# Shaping a nanobody against an AlpA-family regulator

A tryptophan near the target's C-terminus sits in a site built from leucine-rich helices and neighbouring loops. That target is an AlpA-family transcriptional regulator from Desulfovibrionaceae, and the binder is a nanobody.

Target sequence: MPTKKSNDSSGADLKILHQTLPPIIARKDVQLYLGGLISSGYLANLDSQGRGPKSIKSGRRVAYLRGDLITWLESWLQG

Starting nanobody: DVQLQASGGGSVQAGGSLRLSCVASQNISSFAFIGWYRQVPGSQRERVALIAGNYIIYAGSVEGRFTISRDNAKNSIYLQMNNLKPEDSAVYYCRARDYRPYWGQGTQVTVSS

Predicted starting complex, target first:
């Protein structure tokens, strides 16, 4: 499947995070990497509203693929 | 609600410098995402500098010339703009984000050739 990358962002983008985040990030650990108010509870609340990052669930554990977390973060920062 | 008040804009010749300041009405030390944006008429706002937690990210067009910083004791955010170019002319806005974004009023920067 061809992916058409639009690299026409004229602004600061979050591409550097692909170099610093692990490939999979547990929900409980997101705040350790991104800081601020993005806590496990906040993310759980967003998930219940359908507004959170795309997640991977295994039993009671929730995690995010790095790419999905960054995609969500770009959108979340816009909003 | 947090209110942000930006200042420091003005007119300057190309090659000059300006320092923008943005003062928050309350403590912003918990805000992990703080940035400066700019907009010219008819265009979308462009994010030019961002503090994202421990990361500082710049637009390619300003990297090496602009420096974002924060002073939590003064509830302030700064943008030092050096080696200004006519294409840097825009209205500049500061932004701080926790669960929702807060925007400052714009401050005009005009760079003449």
């Amino acid at each position: 499947m061809p992916t058409k990358k639009s690299n026409d962002s004229s602004g600061a983008d979050l591409k550097i995070l692909h170099q610093t985040l692990p490939p999979i990030i547990a929900r409980k650990d997101v705040q350790l990497y991104l800081g601020g108010l993005i806590s496990s509870g906040y993310l759980a609340n967003l998930d219940s509203q359908g507004r959170g990052p795309k997640s991977i669930k295994s039993g009671r554990r929730v995690a995010y693929l790095r790419g999905d977390l960054i995609t969500w973060l770009e959108s979340w920062l816009q909003g | 609600d947090v209110q942000l008040q930006a200042s420091g804009g003005g007119s300057v010749q190309a090659g000059g410098s300006l320092r923008l300041s943005c003062v928050a009405s309350q403590n912003i030390s918990s805000f992990a995402f703080i940035g400066w944006y700019r907009q010219v008429p008819g265009s979308q706002r462009e994010r030019v500098a961002l503090i994202a937690g421990n990361y500082i990210i710049y637009a390619g067009s300003v990297e090496g010339r602009f420096t974002i910083s924060r002073d939590n004791a003064k509830n302030s955010i700064y943008l030092q703009m050096n080696n200004l170019k006519p294409e840097d002319s825009a209205v500049y806005y500061c932004r701080a984000r926790d669960y929702r974004p807060y925007w400052g009023q714009g401050t005009q920067v005009t760079v003449s050739s």

Nothing here is measured: structures and binding effects are all computed predictions. Numbering runs sequentially along each chain, not by an antibody scheme. Each trial modifies the current lead, the best design so far.

## CDR3 and CDR1 around the C-terminal helix

What does Y99K do in CDR3? Predicted affinity holds about level, and the replacement is not kept. Lysine lies against the target's Tyr42 as tyrosine did, so its long carbon chain may substitute for the ring.

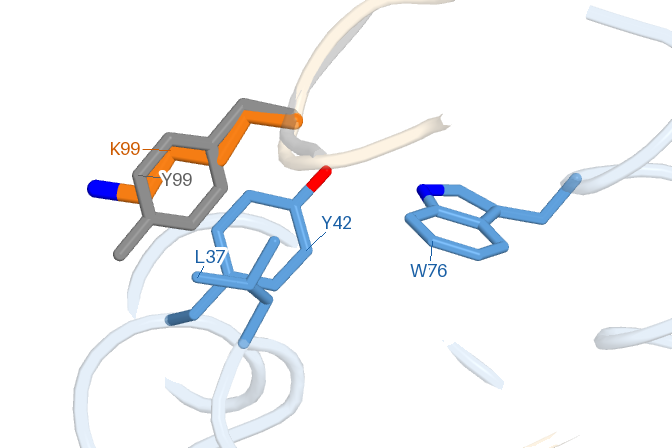
Y99K beside target Leu37, Tyr42 and Trp76, with the old side chain gray, the new one orange and target residues blue. In every panel, a dashed line is a polar contact in that particular model; only those that persist from model to model count as bonds in the text.

What if R95E reverses a charge in CDR3? The variant scores below the current lead. The binder's Arg95 hydrogen-bonds to the backbone of target Leu77 and Gly79, whereas the variant cannot be placed reliably. Glutamate cannot donate those bonds, a likely reason.

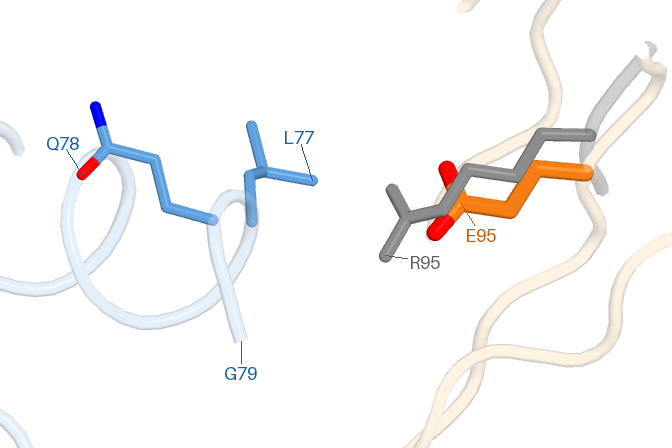
R95E near target Leu77, Gln78 and Gly79.

How does a larger ring fare in CDR1, with F33W? Predicted affinity falls sharply. The binder's Phe33 nestles among target Ile38, Leu73, Trp76 and Leu77. With tryptophan no dependable binding arrangement emerges, suggesting that this hydrophobic pocket has little spare room.

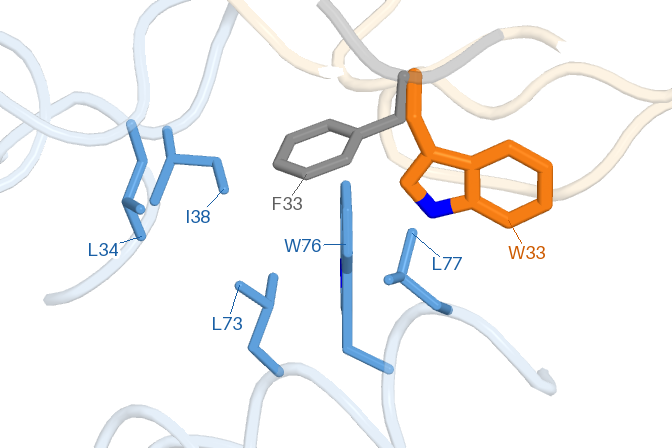
F33W overlaid on the earlier pose, among target Leu34, Ile38, Leu73, Trp76 and Leu77.

## The N-terminal stretch and the central loop

Does I57F in CDR2 make a difference? By the score, hardly any, so isoleucine stays. It touches target Ala12, Leu14 and Ile16, while phenylalanine reaches Leu14, Ile16 and Leu17, apparently an even exchange of nonpolar contacts.

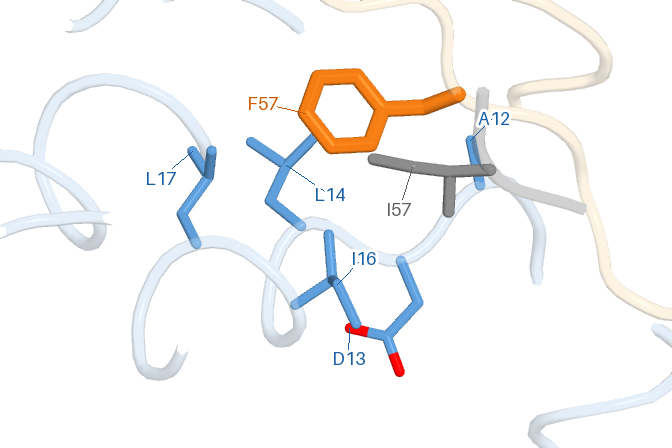
I57F beside target Ala12, Leu14, Ile16 and Leu17.

What happens when D98M accompanies Y99K in CDR3? The pair is expected to give a stronger binder and becomes the current lead. Positions 98 and 99 still meet target Leu37 and Tyr42, respectively. Elsewhere, binder Asn54 gains a hydrogen bond to the backbone of target Leu32, while binder Tyr55 loses one to target Thr20. Since Y99K alone changes little, methionine probably contributes, by itself or with lysine: it is a more natural neighbour for leucine than charged aspartate.

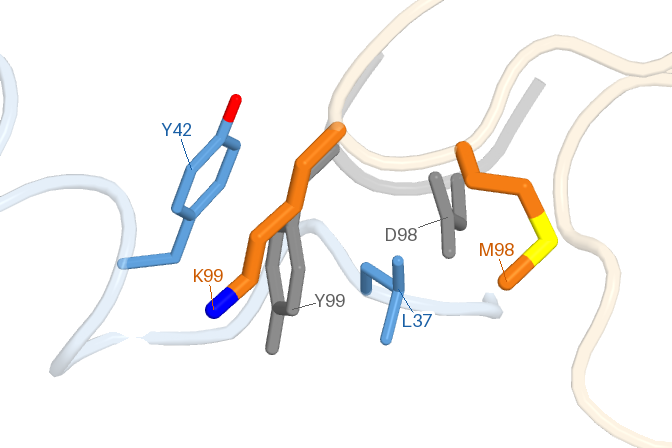
D98M and Y99K with target Leu37 and Tyr42.

How about F33K in CDR1 with N54W in CDR2? This design is far inferior by the score, and its placement is uncertain. Lysine would bring a charge into the hydrophobic pocket, and tryptophan removes the asparagine that bonds to target Leu32. Either could be responsible.

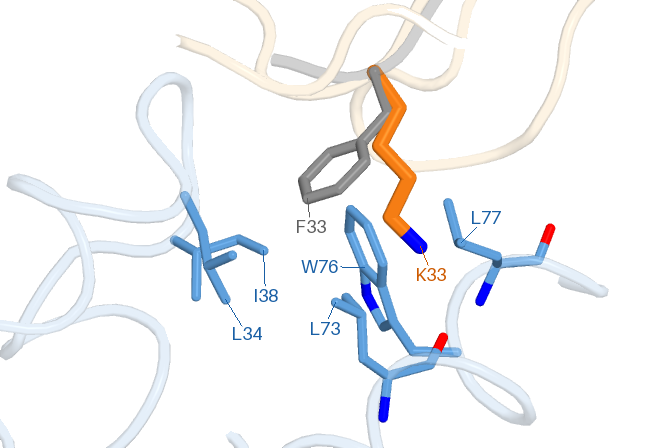
F33K overlaid on the earlier pose, among target Leu34, Ile38, Leu73, Trp76 and Leu77.

What comes of adding nonpolar bulk through S30L in CDR1 and G53V in CDR2? The score barely moves, and neither is retained. Serine grazes target Leu37, but leucine finds no lasting partner. Valine rests on target Leu34, which glycine only brushes. That gain may be offset, as binder Asn54 loses its bond to target Leu32 and binder Met98 leaves target Leu37.

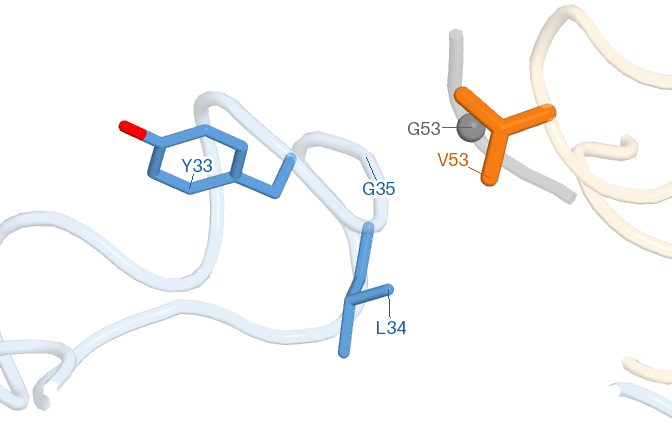
G53V beside target Tyr33, Leu34 and Gly35.

Where does I57W leave CDR2? The variant scores far below the current lead. Isoleucine's contacts with target Ala12, Leu14 and Ile16 give way to an unreliable model of the complex. Phenylalanine is tolerated in the earlier trial, so the double ring may exceed the available space.

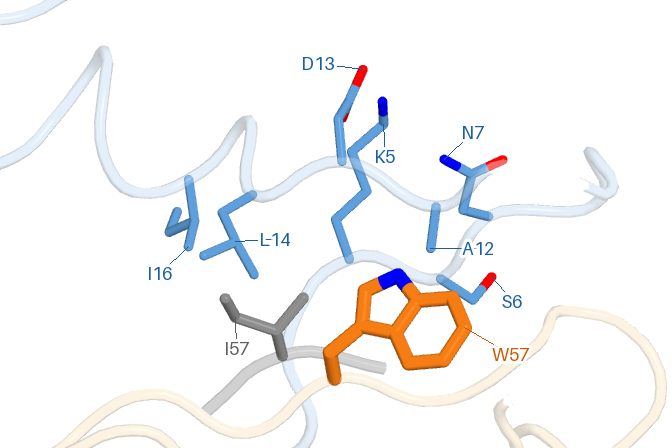
I57W with target residues including Ala12, Asp13, Leu14 and Ile16.

What follows when F31G removes a CDR1 ring? Predicted affinity rises, and the replacement joins the current lead. Phenylalanine has no stable target contact here, and glycine only skims target Gly36 and Leu37. Binder Ile57 and Met98 even lose their respective contacts with target Leu14 and Leu37. The contacts do not explain the gain, though glycine might let the loop settle more comfortably.

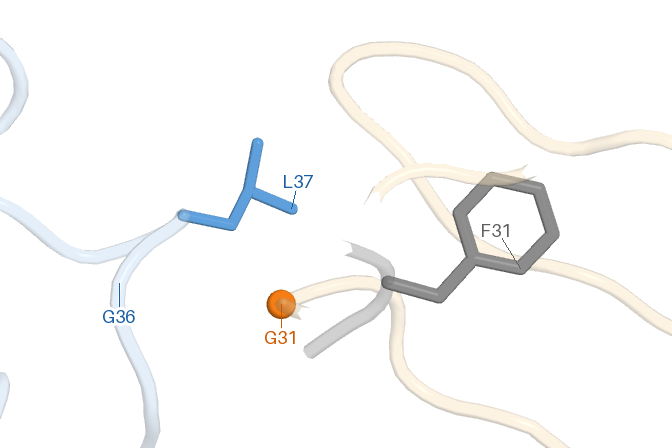
F31G near target Gly36 and Leu37.

And when Y55G removes a ring from CDR2? A weaker binder is expected. The binder's Tyr55 spreads across target Leu17, Thr20, Leu21, Tyr33 and Leu34. Glycine holds none of these contacts, presumably leaving a largely hydrophobic patch uncovered.

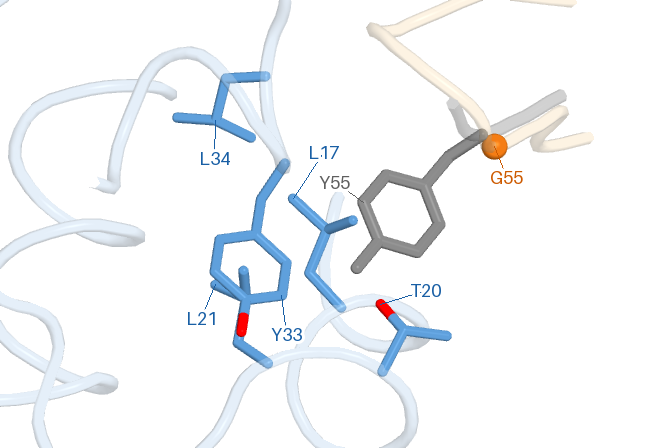
Y55G with target Leu17, Thr20, Leu21, Tyr33 and Leu34.

## The hydrophobic pocket and the chain end

How do F33V in CDR1 and I57L in CDR2 perform together? Predicted affinity drops steeply, with no trustworthy placement. Valine may be too short for the pocket that phenylalanine fills, while leucine may fit target Ala12 and Ile16 differently from isoleucine. The trial cannot separate these effects.

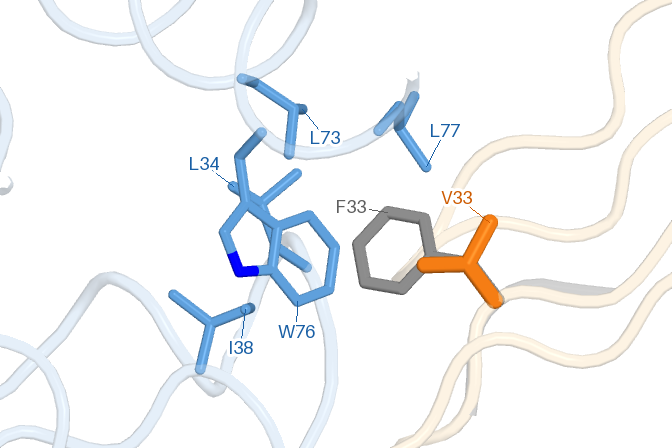
F33V overlaid on the earlier pose, among target Leu34, Ile38, Leu73, Trp76 and Leu77.

What if R97F offers the target's Trp76 an aromatic neighbour from CDR3? The result is greatly inferior by the score. Both side chains lie against target Trp76 and Leu77, but arginine's hydrogen bond to the Trp76 backbone disappears. Despite some new contacts elsewhere, binder Phe33 also loses target Leu73, and binder Lys99 loses target Leu37 and Tyr42. Arginine's bond may help hold CDR3 in position.

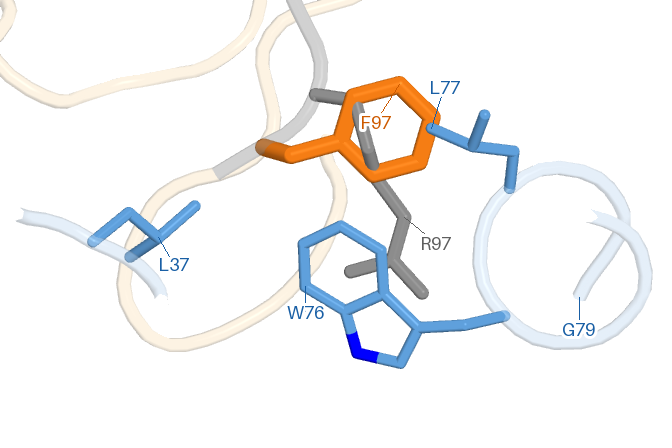
R97F beside target Leu37, Trp76, Leu77 and Gly79.

Does P101S, further along CDR3, change matters? It scores about the same, so proline remains. Proline rests against target Gly79, whereas serine hydrogen-bonds to that residue's backbone, as binder Arg95 now does too. Meanwhile binder Arg97 loses contact with target Leu77. Bonds at a chain end may earn little because water competes for them.

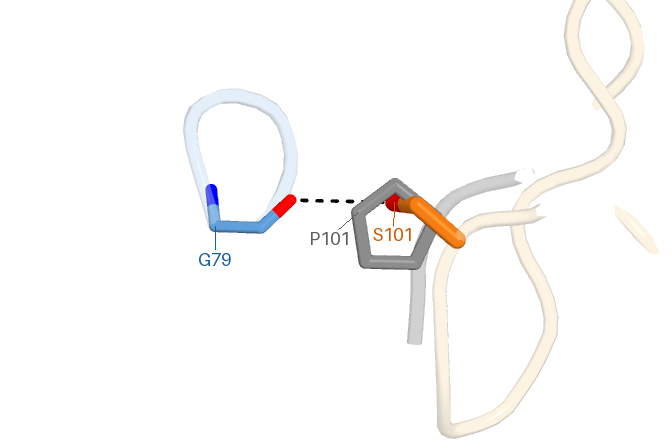
P101S next to target Gly79.

## The CDR2 face and the base of CDR3

What if Y55S and I57Y relocate a tyrosine within CDR2? A much weaker binder is predicted, with no well-defined docking position. Serine gives up the broad ring that covers target Leu17, Leu21 and their neighbours, and tyrosine may crowd isoleucine's place by target Ala12 and Ile16. Their separate contributions are unknown.

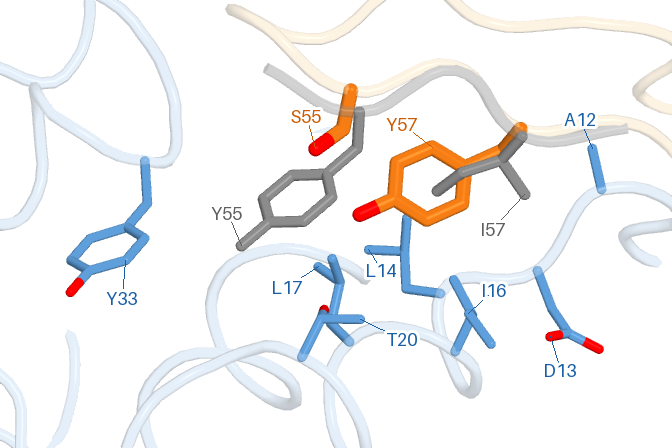
Y55S and I57Y overlaid on the earlier pose, near target Ala12, Ile16, Leu17, Thr20 and Tyr33.

How does CDR2 respond to A52N with Y55R? The pair scores far below the current lead and leaves the complex's geometry in doubt. Alanine lightly touches target Tyr33 and Leu34, part of the patch under binder Tyr55. Asparagine and arginine may be too polar for that surface, although neither is tested alone.

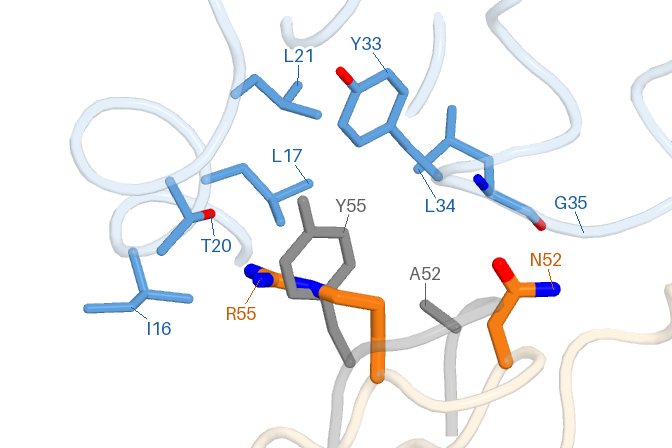
A52N and Y55R overlaid on the earlier pose, near target Leu17, Thr20, Leu21, Tyr33 and Leu34.

What about a small, neutral side chain in CDR3, through R95S? Predicted affinity falls. Arginine bonds to the backbone of target Leu77, while serine makes no consistent contact. With glutamate also inferior here, arginine's reach and hydrogen-bond donors seem to matter.

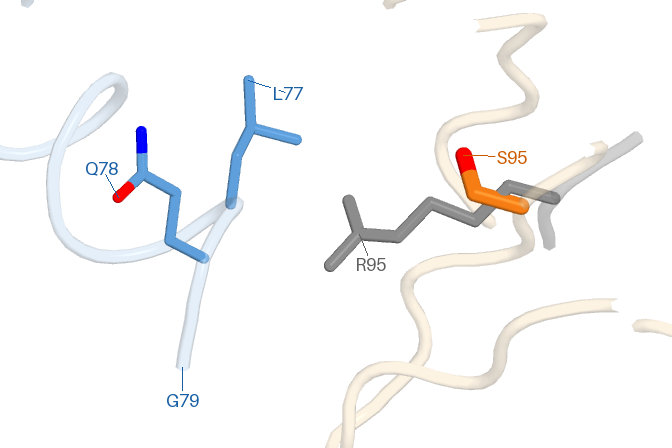
R95S near target Leu77, Gln78 and Gly79.

## The whole interface

The best design carries F31G, D98M and Y99K. It scores far above the start, and its interface is predicted with confidence.

Final sequence: DVQLQASGGGSVQAGGSLRLSCVASQNISSGAFIGWYRQVPGSQRERVALIAGNYIIYAGSVEGRFTISRDNAKNSIYLQMNNLKPEDSAVYYCRARMKRPYWGQGTQVTVSS

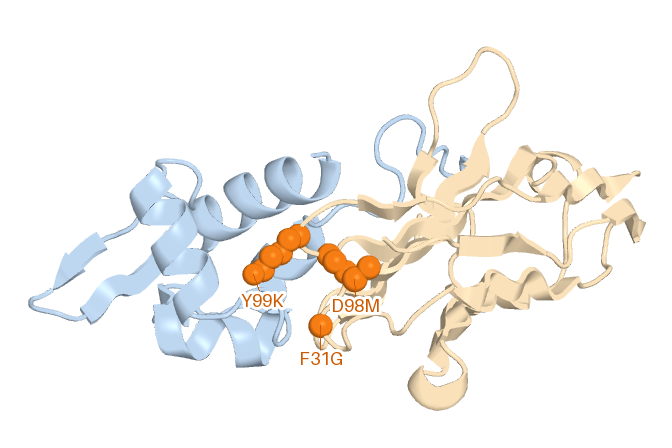
The final complex, with the target pale blue, the binder pale orange and side chains that differ from the start as orange spheres.

The predictions favor two aromatic anchors on the binder: Phe33 in the pocket of target Leu34, Ile38, Leu73, Trp76 and Leu77, and Tyr55 over the patch around target Leu17 and Leu21. They also favor long hydrogen-bond donors, binder Arg95 and Arg97, reaching the backbone of the target's C-terminal helix.

Around these, the preferred binder has a moderately sized hydrophobic residue at 57, glycine at 31, and methionine at 98 alongside lysine at 99. The predictions argue against tryptophan at 33 or 57, stripping the ring from 55, and giving up either arginine, even for a side chain that preserves its nonpolar contacts.